# A minibinder against a ZZ-type domain protein

The starting design is a 78-residue minibinder that lays two helices against its target, a ZZ-type domain-containing protein from Drosophilinae.

Target sequence, possibly a single domain: MESDKSEAQCHMGFTCNGCQRRNFPGRRFHCLACFEEFNLCNGCYALDVTTEDHKFDHAMHCILTPASMALFYTKDELRRGKLPVLIRCPYCKINNFNLEEFEQHLKELHPDADPGLLTCYKMNA

Starting design: MKNLSREEREKLLEKLREKTFDKMVSKIKKKIKENPKEVSAEDIIEEFIDFSHHYKINESLKKKIGKSLKELLKLNAQ

A model of the two together, with the target as the first chain:
């Protein structure tokens, strides 16, 4: 029971594929482009960790812990189902874009971005 | 867009970082006012750590982060 608060601050059952930390806090970045399940913690995402299959500019969903979800969303918003997609720019690391904002951000500040990045986000919206 | 100077691009990025920070603080303040029992000091600190994790924070934003963290923790302690 006391551990429920501690568990709510972590991504229970997930392992960072960059540093191998289990049940890590902060954001979880789930790759939309890798065939195998691939997750990075905040630190590994910030360091642009890659593998043979994962590239730093793959589209990734930014997933909050239960505690962060409760901080930023009402119970009604959480109950209505899938929450808004949160995007952190892989190039400048500015966070919390929705898809429309991210498209404009890429246009303005990252014109050389791989066009597949935005396409991948749109396909997984 | 690729015609932006390095200085102009960095200035826009600084503005975006600050805007994102202000939105985060505003949402946390709203939650504290509406449902204070659902907000712990640890939750607030973790969000500030997450915000700061990914890039070099200039001195102006660093001071703003420190001030805002203190304000939110005081507000939450009421």
């Amino acid at each position: 029971m006391e551990s429920d608060k501690s568990e709510a601050q972590c991504h229970m059952g997930f392992t960072c594929n960059g540093c191998q930390r289990r049940n890590f806090p902060g954001r979880r970045f789930h790759c939309l482009a890798c065939f195998e399940e691939f997750n990075l913690c905040n630190g590994c995402y910030a360091l642009d960790v890659t593998t043979e299959d994962h590239k730093f500019d793959h589209a990734m969903h930014c997933i909050l812990t239960p505690a962060s979800m409760a901080l930023f969303y009402t119970k009604d918003e959480l109950r209505r189902g899938k929450l808004p997609v949160l995007i952190r720019c892989p190039y400048c690391k500015i966070n919390n874009f929705n898809l429309e904002e991210f498209e404009q951000h890429l246009k303005e500040l990252h014109p050389d971005a791989d066009p597949g990045l935005l396409t991948c986000y749109k396909m997984n919206a | 867009m690729k015609n932006l100077s390095r200085e102009e691009r960095e200035k826009l990025l600084e503005k975006l970082r600050e805007k994102t920070f202000d939105k985060m603080v505003s949402k946390i303040k709203k939650k504290i006012k509406e449902n204070p029992k659902e907000v712990s000091a640890e939750d607030i600190i973790e969000e500030f750590i997450d915000f700061s994790h990914h890039y070099k924070i200039n001195e102006s934003l660093k001071k703003k982060i420190g001030k805002s963290l203190k304000e939110l923790l005081k507000l939450n302690a009421q």

The first helix runs from target Leu109 and Ile94 to target Leu71 and Phe72. The second also reaches that pair and presents acidic side chains to target Arg27 and Arg88. All structures and effects on binding described here are computed predictions, not laboratory measurements.

Each trial modifies the running best, which changes only when a variant ranks higher. Target residues are labelled as such; all others are the binder's.

## The N-terminus and the central patch

Problem 1. Met1 grazes target Glu108. What does aspartate in place of Met1 do?

Solution. It is predicted to be deleterious. Asp1 also just grazes target Glu108. Like charges may repel, but so faint a contact explains little.

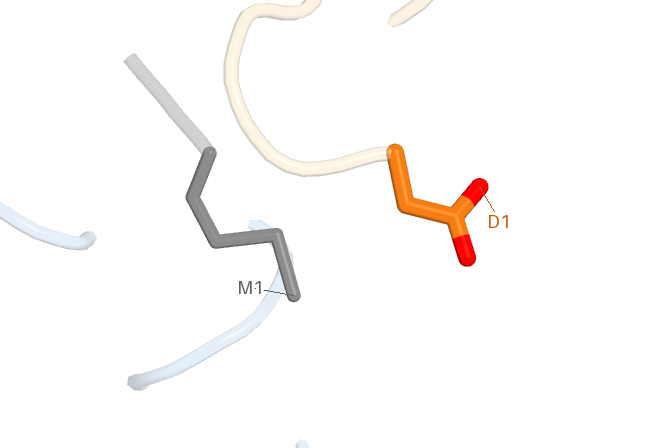
Aspartate (orange) in place of Met1 (gray), with the old binder laid onto the new pose; target residues, elsewhere blue, are too distant to draw. Only one of the repeated predictions is pictured each time, with dashes for its possible hydrogen bonds; some don't hold up in repeat predictions, and the text doesn't count them.

Problem 2. Glu47 forms a salt bridge with target Arg27, hydrogen-bonds to target Ser68 and lies against target Leu71 and Phe72. Asp50 pairs with target Arg27 and Arg88 and hydrogen-bonds to target Asn42. How do tyrosine in place of Glu47 and alanine in place of Asp50 fare?

Solution. The variant ranks far lower and cannot be placed reliably on the target. Removing both acids probably leaves the target's arginines without partners, though neither substitution is tested alone.

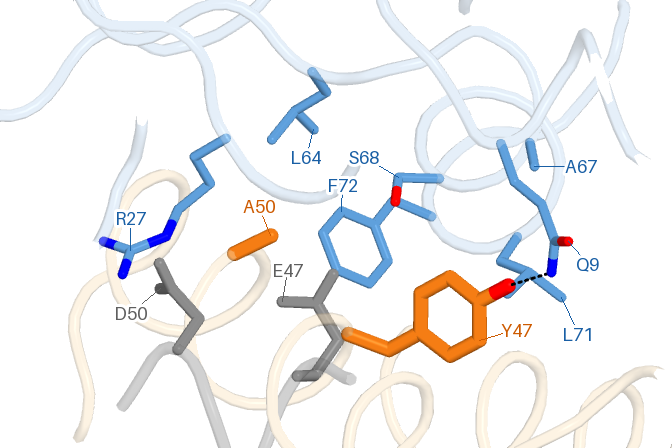
Tyr47 and Ala50, with target Arg27, Ser68, Leu71 and Phe72.

Problem 3. Ile28 rests on target Leu71 and Phe72. What follows from threonine in place of Ile28?

Solution. The substitution is predicted to be strongly deleterious, and the pose becomes uncertain. A smaller, polar side chain probably covers this hydrophobic patch poorly.

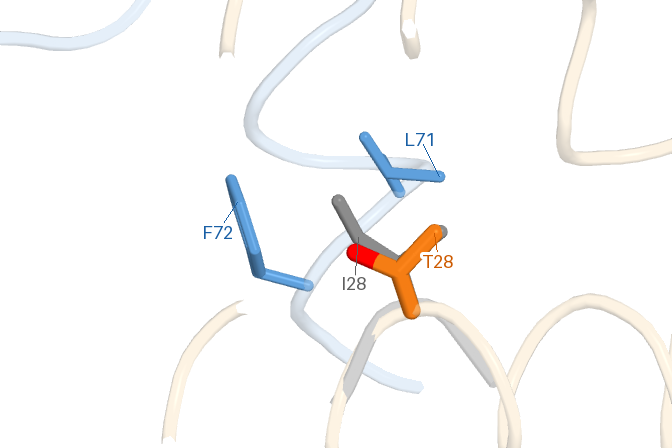
Threonine in place of Ile28, laid onto the earlier pose, with target Leu71 and Phe72.

## The loops and flanking contacts

Problem 4. Loop residues Asn35 and Ser40 make no lasting target contact. What about aspartate in place of Asn35 and lysine in place of Ser40?

Solution. The pair ranks higher and is carried forward. Asp35 brushes target Lys75, Lys40 has no steady partner, and His54 leaves target Ala46. Charge attraction may help, but these contacts do not settle which substitution matters.

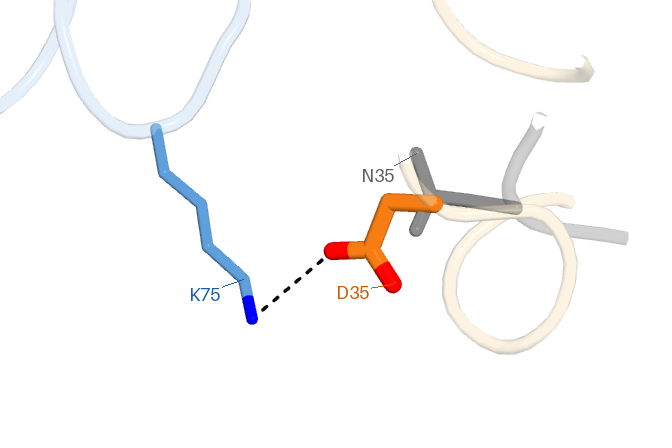
Aspartate in place of Asn35, with target Lys75.

Problem 5. His54 leans on target Arg88 and hydrogen-bonds to it. How does asparagine in place of His54 compare?

Solution. It is predicted to be neutral. Asn54 only skims target Asn42, Arg88 and Lys93, suggesting that the histidine's contacts are dispensable.

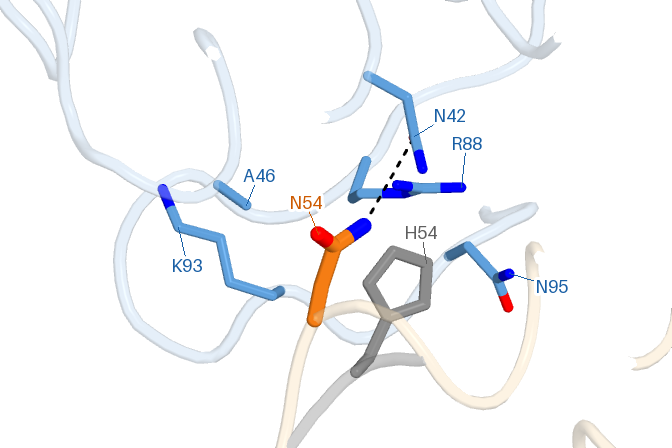
Asparagine in place of His54, with target Asn42, Arg88 and Lys93.

Problem 6. Leu4 lightly touches target Glu108 and Leu109, and Arg17 lies on target Ile94. What happens with proline in place of Leu4 and serine in place of Arg17?

Solution. The design ranks far lower, with no dependable pose. Serine may uncover target Ile94, or proline may distort the approach to the first helix.

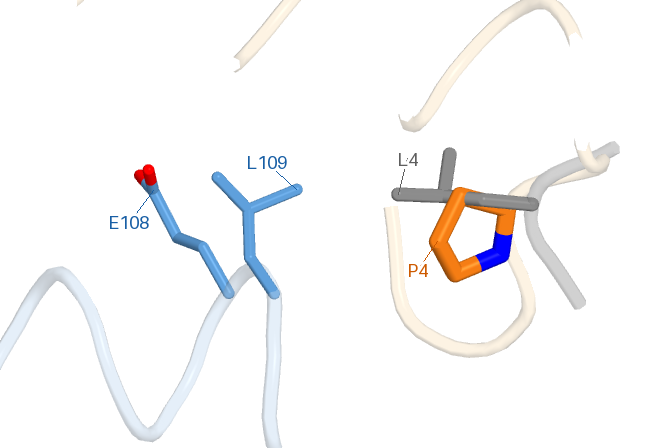
Proline in place of Leu4, laid onto the earlier pose, with target Glu108 and Leu109.

Problem 7. Asp50 makes salt bridges with target Arg27 and Arg88 and a hydrogen bond to target Asn42. What does glutamate in place of Asp50 do?

Solution. It is predicted to be beneficial and joins the running best. Glu50 keeps only the hydrogen bond. Elsewhere, Lys30, Glu34 and Asp35 gain contacts with target Glu77, Thr74 and Lys75 respectively, while Leu13 and Tyr55 each lose one. The longer side chain may let the binder settle differently.

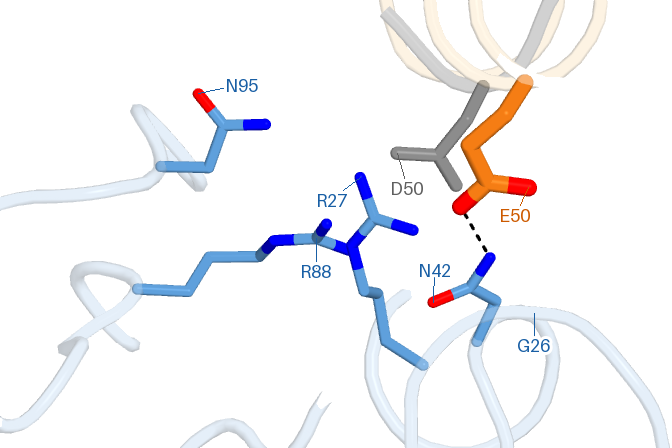
Glutamate in place of Asp50, with target Arg27, Asn42 and Arg88.

Problem 8. Lys31 hydrogen-bonds to the backbone of target Ala70 and Tyr73 and touches target Leu71; Glu38 pairs with target Lys75. How do glutamate in place of Lys31 and lysine in place of Glu38 fare?

Solution. The swap ranks far lower. Lys38 takes over the backbone bonds, but Glu31, despite bonding to the backbone of target Thr74, sits near target Glu77. Repulsion there and lost salt bridges to target Lys75 and Glu77 are plausible causes.

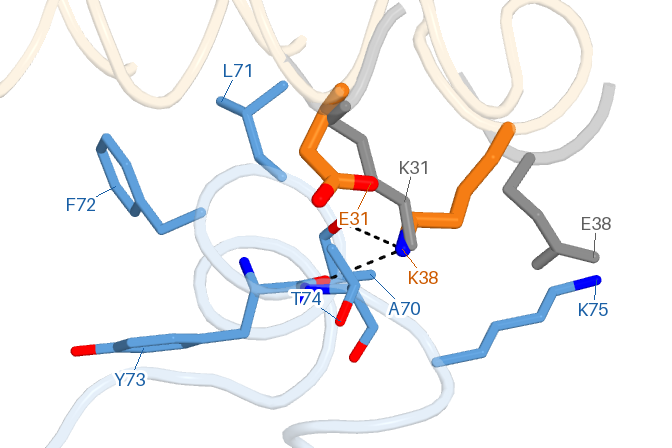
Glu31 and Lys38, with target Ala70, Tyr73, Thr74 and Lys75.

Problem 9. Leu13 sits against target Cys92. What is the effect of valine in place of Leu13?

Solution. The variant ranks lower. Val13 meets target Ile94 instead, and Lys23, His54 and Tyr55 lose contacts. Leucine's reach may help seat the helix.

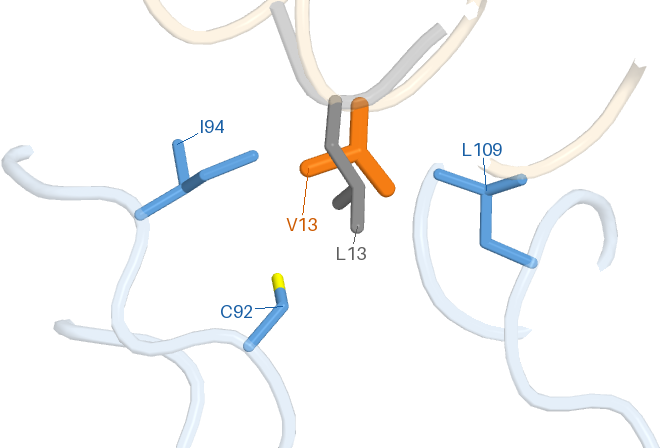
Valine in place of Leu13, with target Cys92, Ile94 and Leu109.

## The second helix and its neighbours

Problem 10. Glu47 still contacts target Arg27, Ser68, Leu71 and Phe72. What about lysine in place of Glu47?

Solution. It is predicted to be strongly deleterious, and no trustworthy pose emerges. A salt bridge with target Arg27 presumably gives way to repulsion.

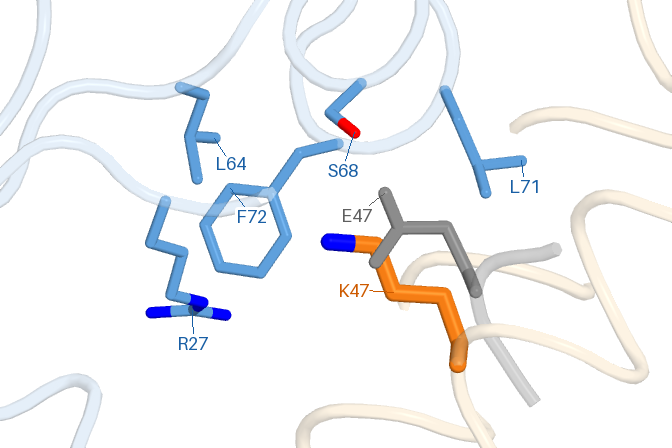
Lysine in place of Glu47, with target Arg27, Ser68, Leu71 and Phe72.

Problem 11. Lys23 bonds to target Glu101 and the backbone of target Asn96; Glu46 pairs with target Lys5. How do arginine in place of Lys23 and tyrosine in place of Glu46 compare?

Solution. Together they are predicted to be neutral. Arg23 preserves both interactions, as a similar cation might. Tyr46 trades the salt bridge for a possibly comparable hydrogen bond to the backbone of target Gly26.

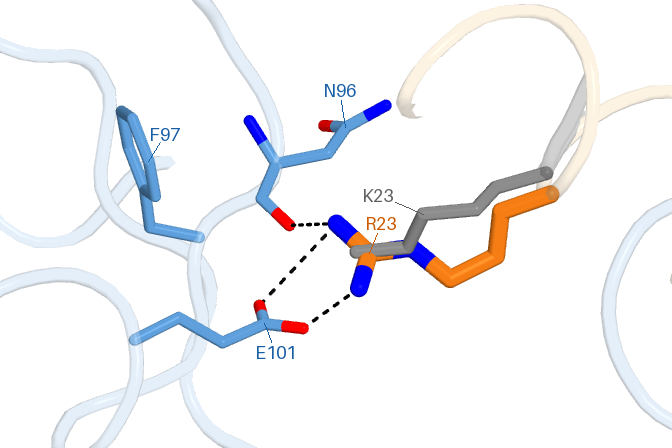
Arginine in place of Lys23, with target Asn96, Phe97 and Glu101.

Problem 12. Given its bonds to target Arg27 and Ser68, what happens with arginine in place of Glu47?

Solution. The design ranks far lower and its placement is unreliable. As with lysine, positive charge seems unsuited to a site beside target Arg27.

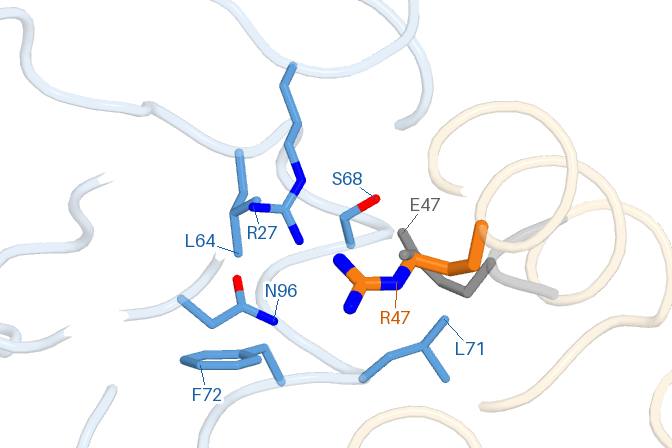
Arginine in place of Glu47, with target Arg27, Ser68, Leu71 and Phe72.

Problem 13. Thr20 touches target Asn95; Tyr55 covers target Ile94 and Asn95, hydrogen-bonding to the latter. What do serine in place of Thr20 and glutamine in place of Tyr55 do?

Solution. The ranking hardly moves. Gln55 makes only glancing contacts and His54 loses several, but Ser20 bonds to the backbone of target Asn95 and Glu50 pairs with target Arg88. Gains may offset losses.

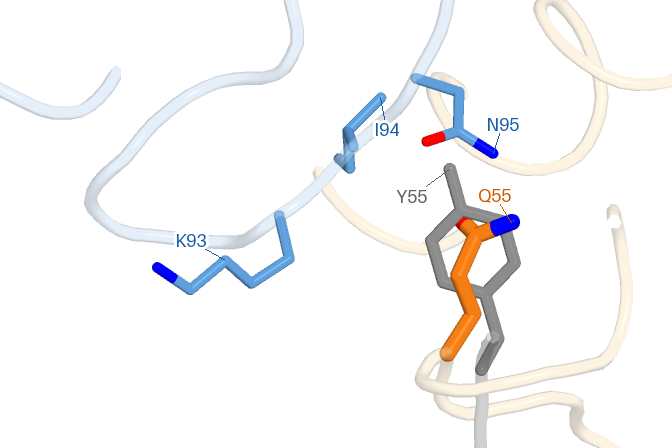
Glutamine in place of Tyr55, with target Lys93, Ile94 and Asn95.

## The first helix and the polar rim

Problem 14. Lys31 bonds to the backbone of target Ala70 and Tyr73, and Glu50 to target Asn42. How do tryptophan in place of Lys31 and glutamine in place of Glu50 fare?

Solution. They are predicted to be strongly deleterious. Trp31 rests on target Ala70 and Leu71, Gln50 rests on target Arg27, and Met24 leaves target Phe72. Lost hydrogen bonds at either position could be responsible.

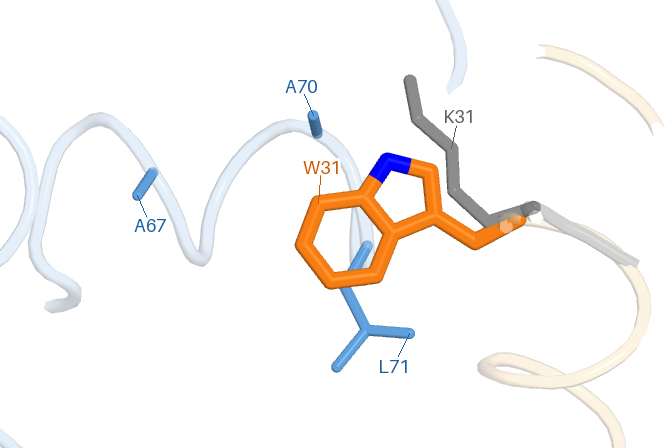
Tryptophan in place of Lys31, with the old binder laid onto the new pose beside target Ala67, Ala70 and Leu71.

Problem 15. Met1 now lies against target Glu108, and Glu34 against target Thr74. What about histidine in place of both Met1 and Glu34?

Solution. The pair is predicted to be neutral. His34 keeps its predecessor's contact, while His1 has no stable partner, so packing at the terminus probably matters little.

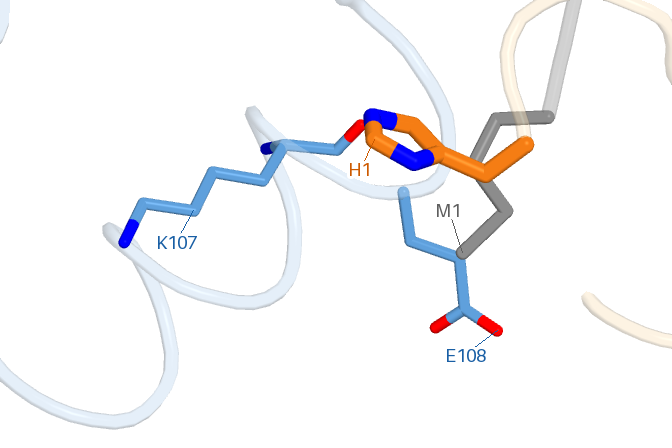
Histidine in place of Met1, with target Lys107 and Glu108.

Problem 16. Arg9 hydrogen-bonds to the backbone of target Leu109, and Glu50 to target Asn42. What follows from phenylalanine in place of Arg9 and asparagine in place of Glu50?

Solution. This variant ranks far lower. Phe9 lies on target Leu109 and His110, while Asn50 scarcely reaches target Gly26, Arg27 and Asn42. Each position loses a charge and a hydrogen bond, and either loss may matter.

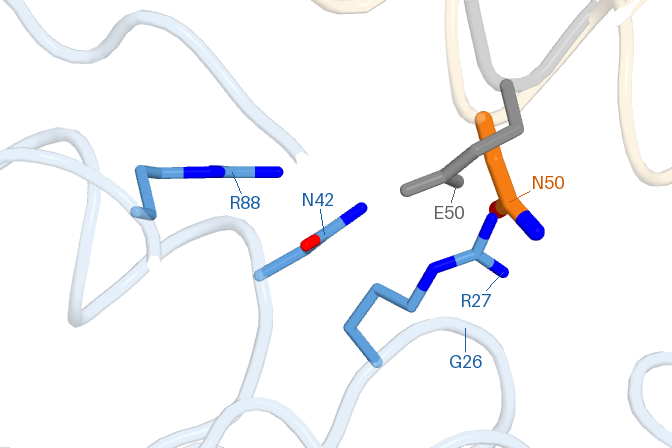
Asparagine in place of Glu50, with target Gly26, Arg27, Asn42 and Arg88.

Problem 17. Lys27 rests on target Phe72; Asp35 touches target Lys75 and bonds to its backbone. How do tryptophan in place of Lys27 and tyrosine in place of Asp35 compare?

Solution. They are predicted to be strongly deleterious. Trp27 spreads over target Phe72, Leu86 and Asn96, and Tyr35 shifts to target Thr74. Lys31 and Glu34 lose packing contacts, so the added bulk may unsettle its neighbours.

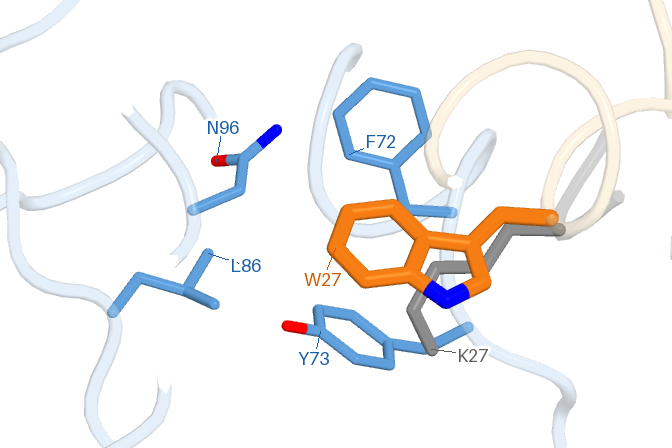
Tryptophan in place of Lys27, with target Phe72, Tyr73, Leu86 and Asn96.

## The whole interface

The overall best, from trial 7, carries Asp35, Lys40 and Glu50. It ranks far higher than the start, and its interface is predicted with confidence.

Final sequence: MKNLSREEREKLLEKLREKTFDKMVSKIKKKIKEDPKEVKAEDIIEEFIEFSHHYKINESLKKKIGKSLKELLKLNAQ

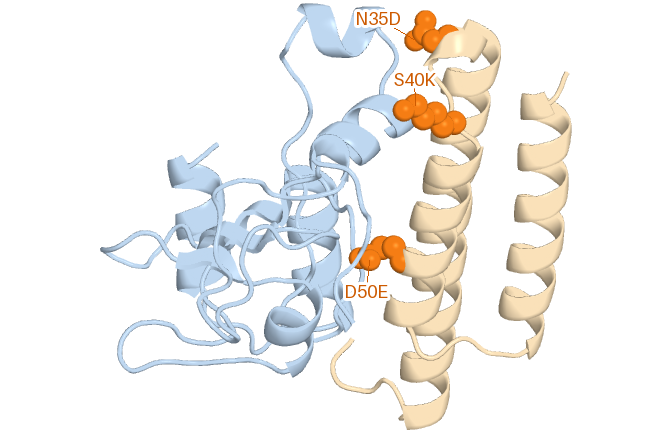
The final complex, with the target pale blue, the binder pale orange and the substituted side chains as orange spheres.

The predictions favor a binder centred on target Leu71 and Phe72, with hydrophobic isoleucine at 28 and glutamate at 47 facing target Arg27. Single substitutions also support leucine over valine at 13 and glutamate over aspartate at 50. Paired substitutions suggest, less firmly, keeping Arg9, Arg17, Lys27 and Lys31, with acids at 35 and 38 near target Lys75. Positions 20, 23, 34, 46, 54 and 55 tolerate the alternatives tried.

The predictions disfavor positive charge at 47, a small polar residue at 28 and aspartate at 1. Every variant that removes the acid at 50 or puts an aromatic ring at 9, 27, 31 or 35 also ranks far lower, although none isolates that change.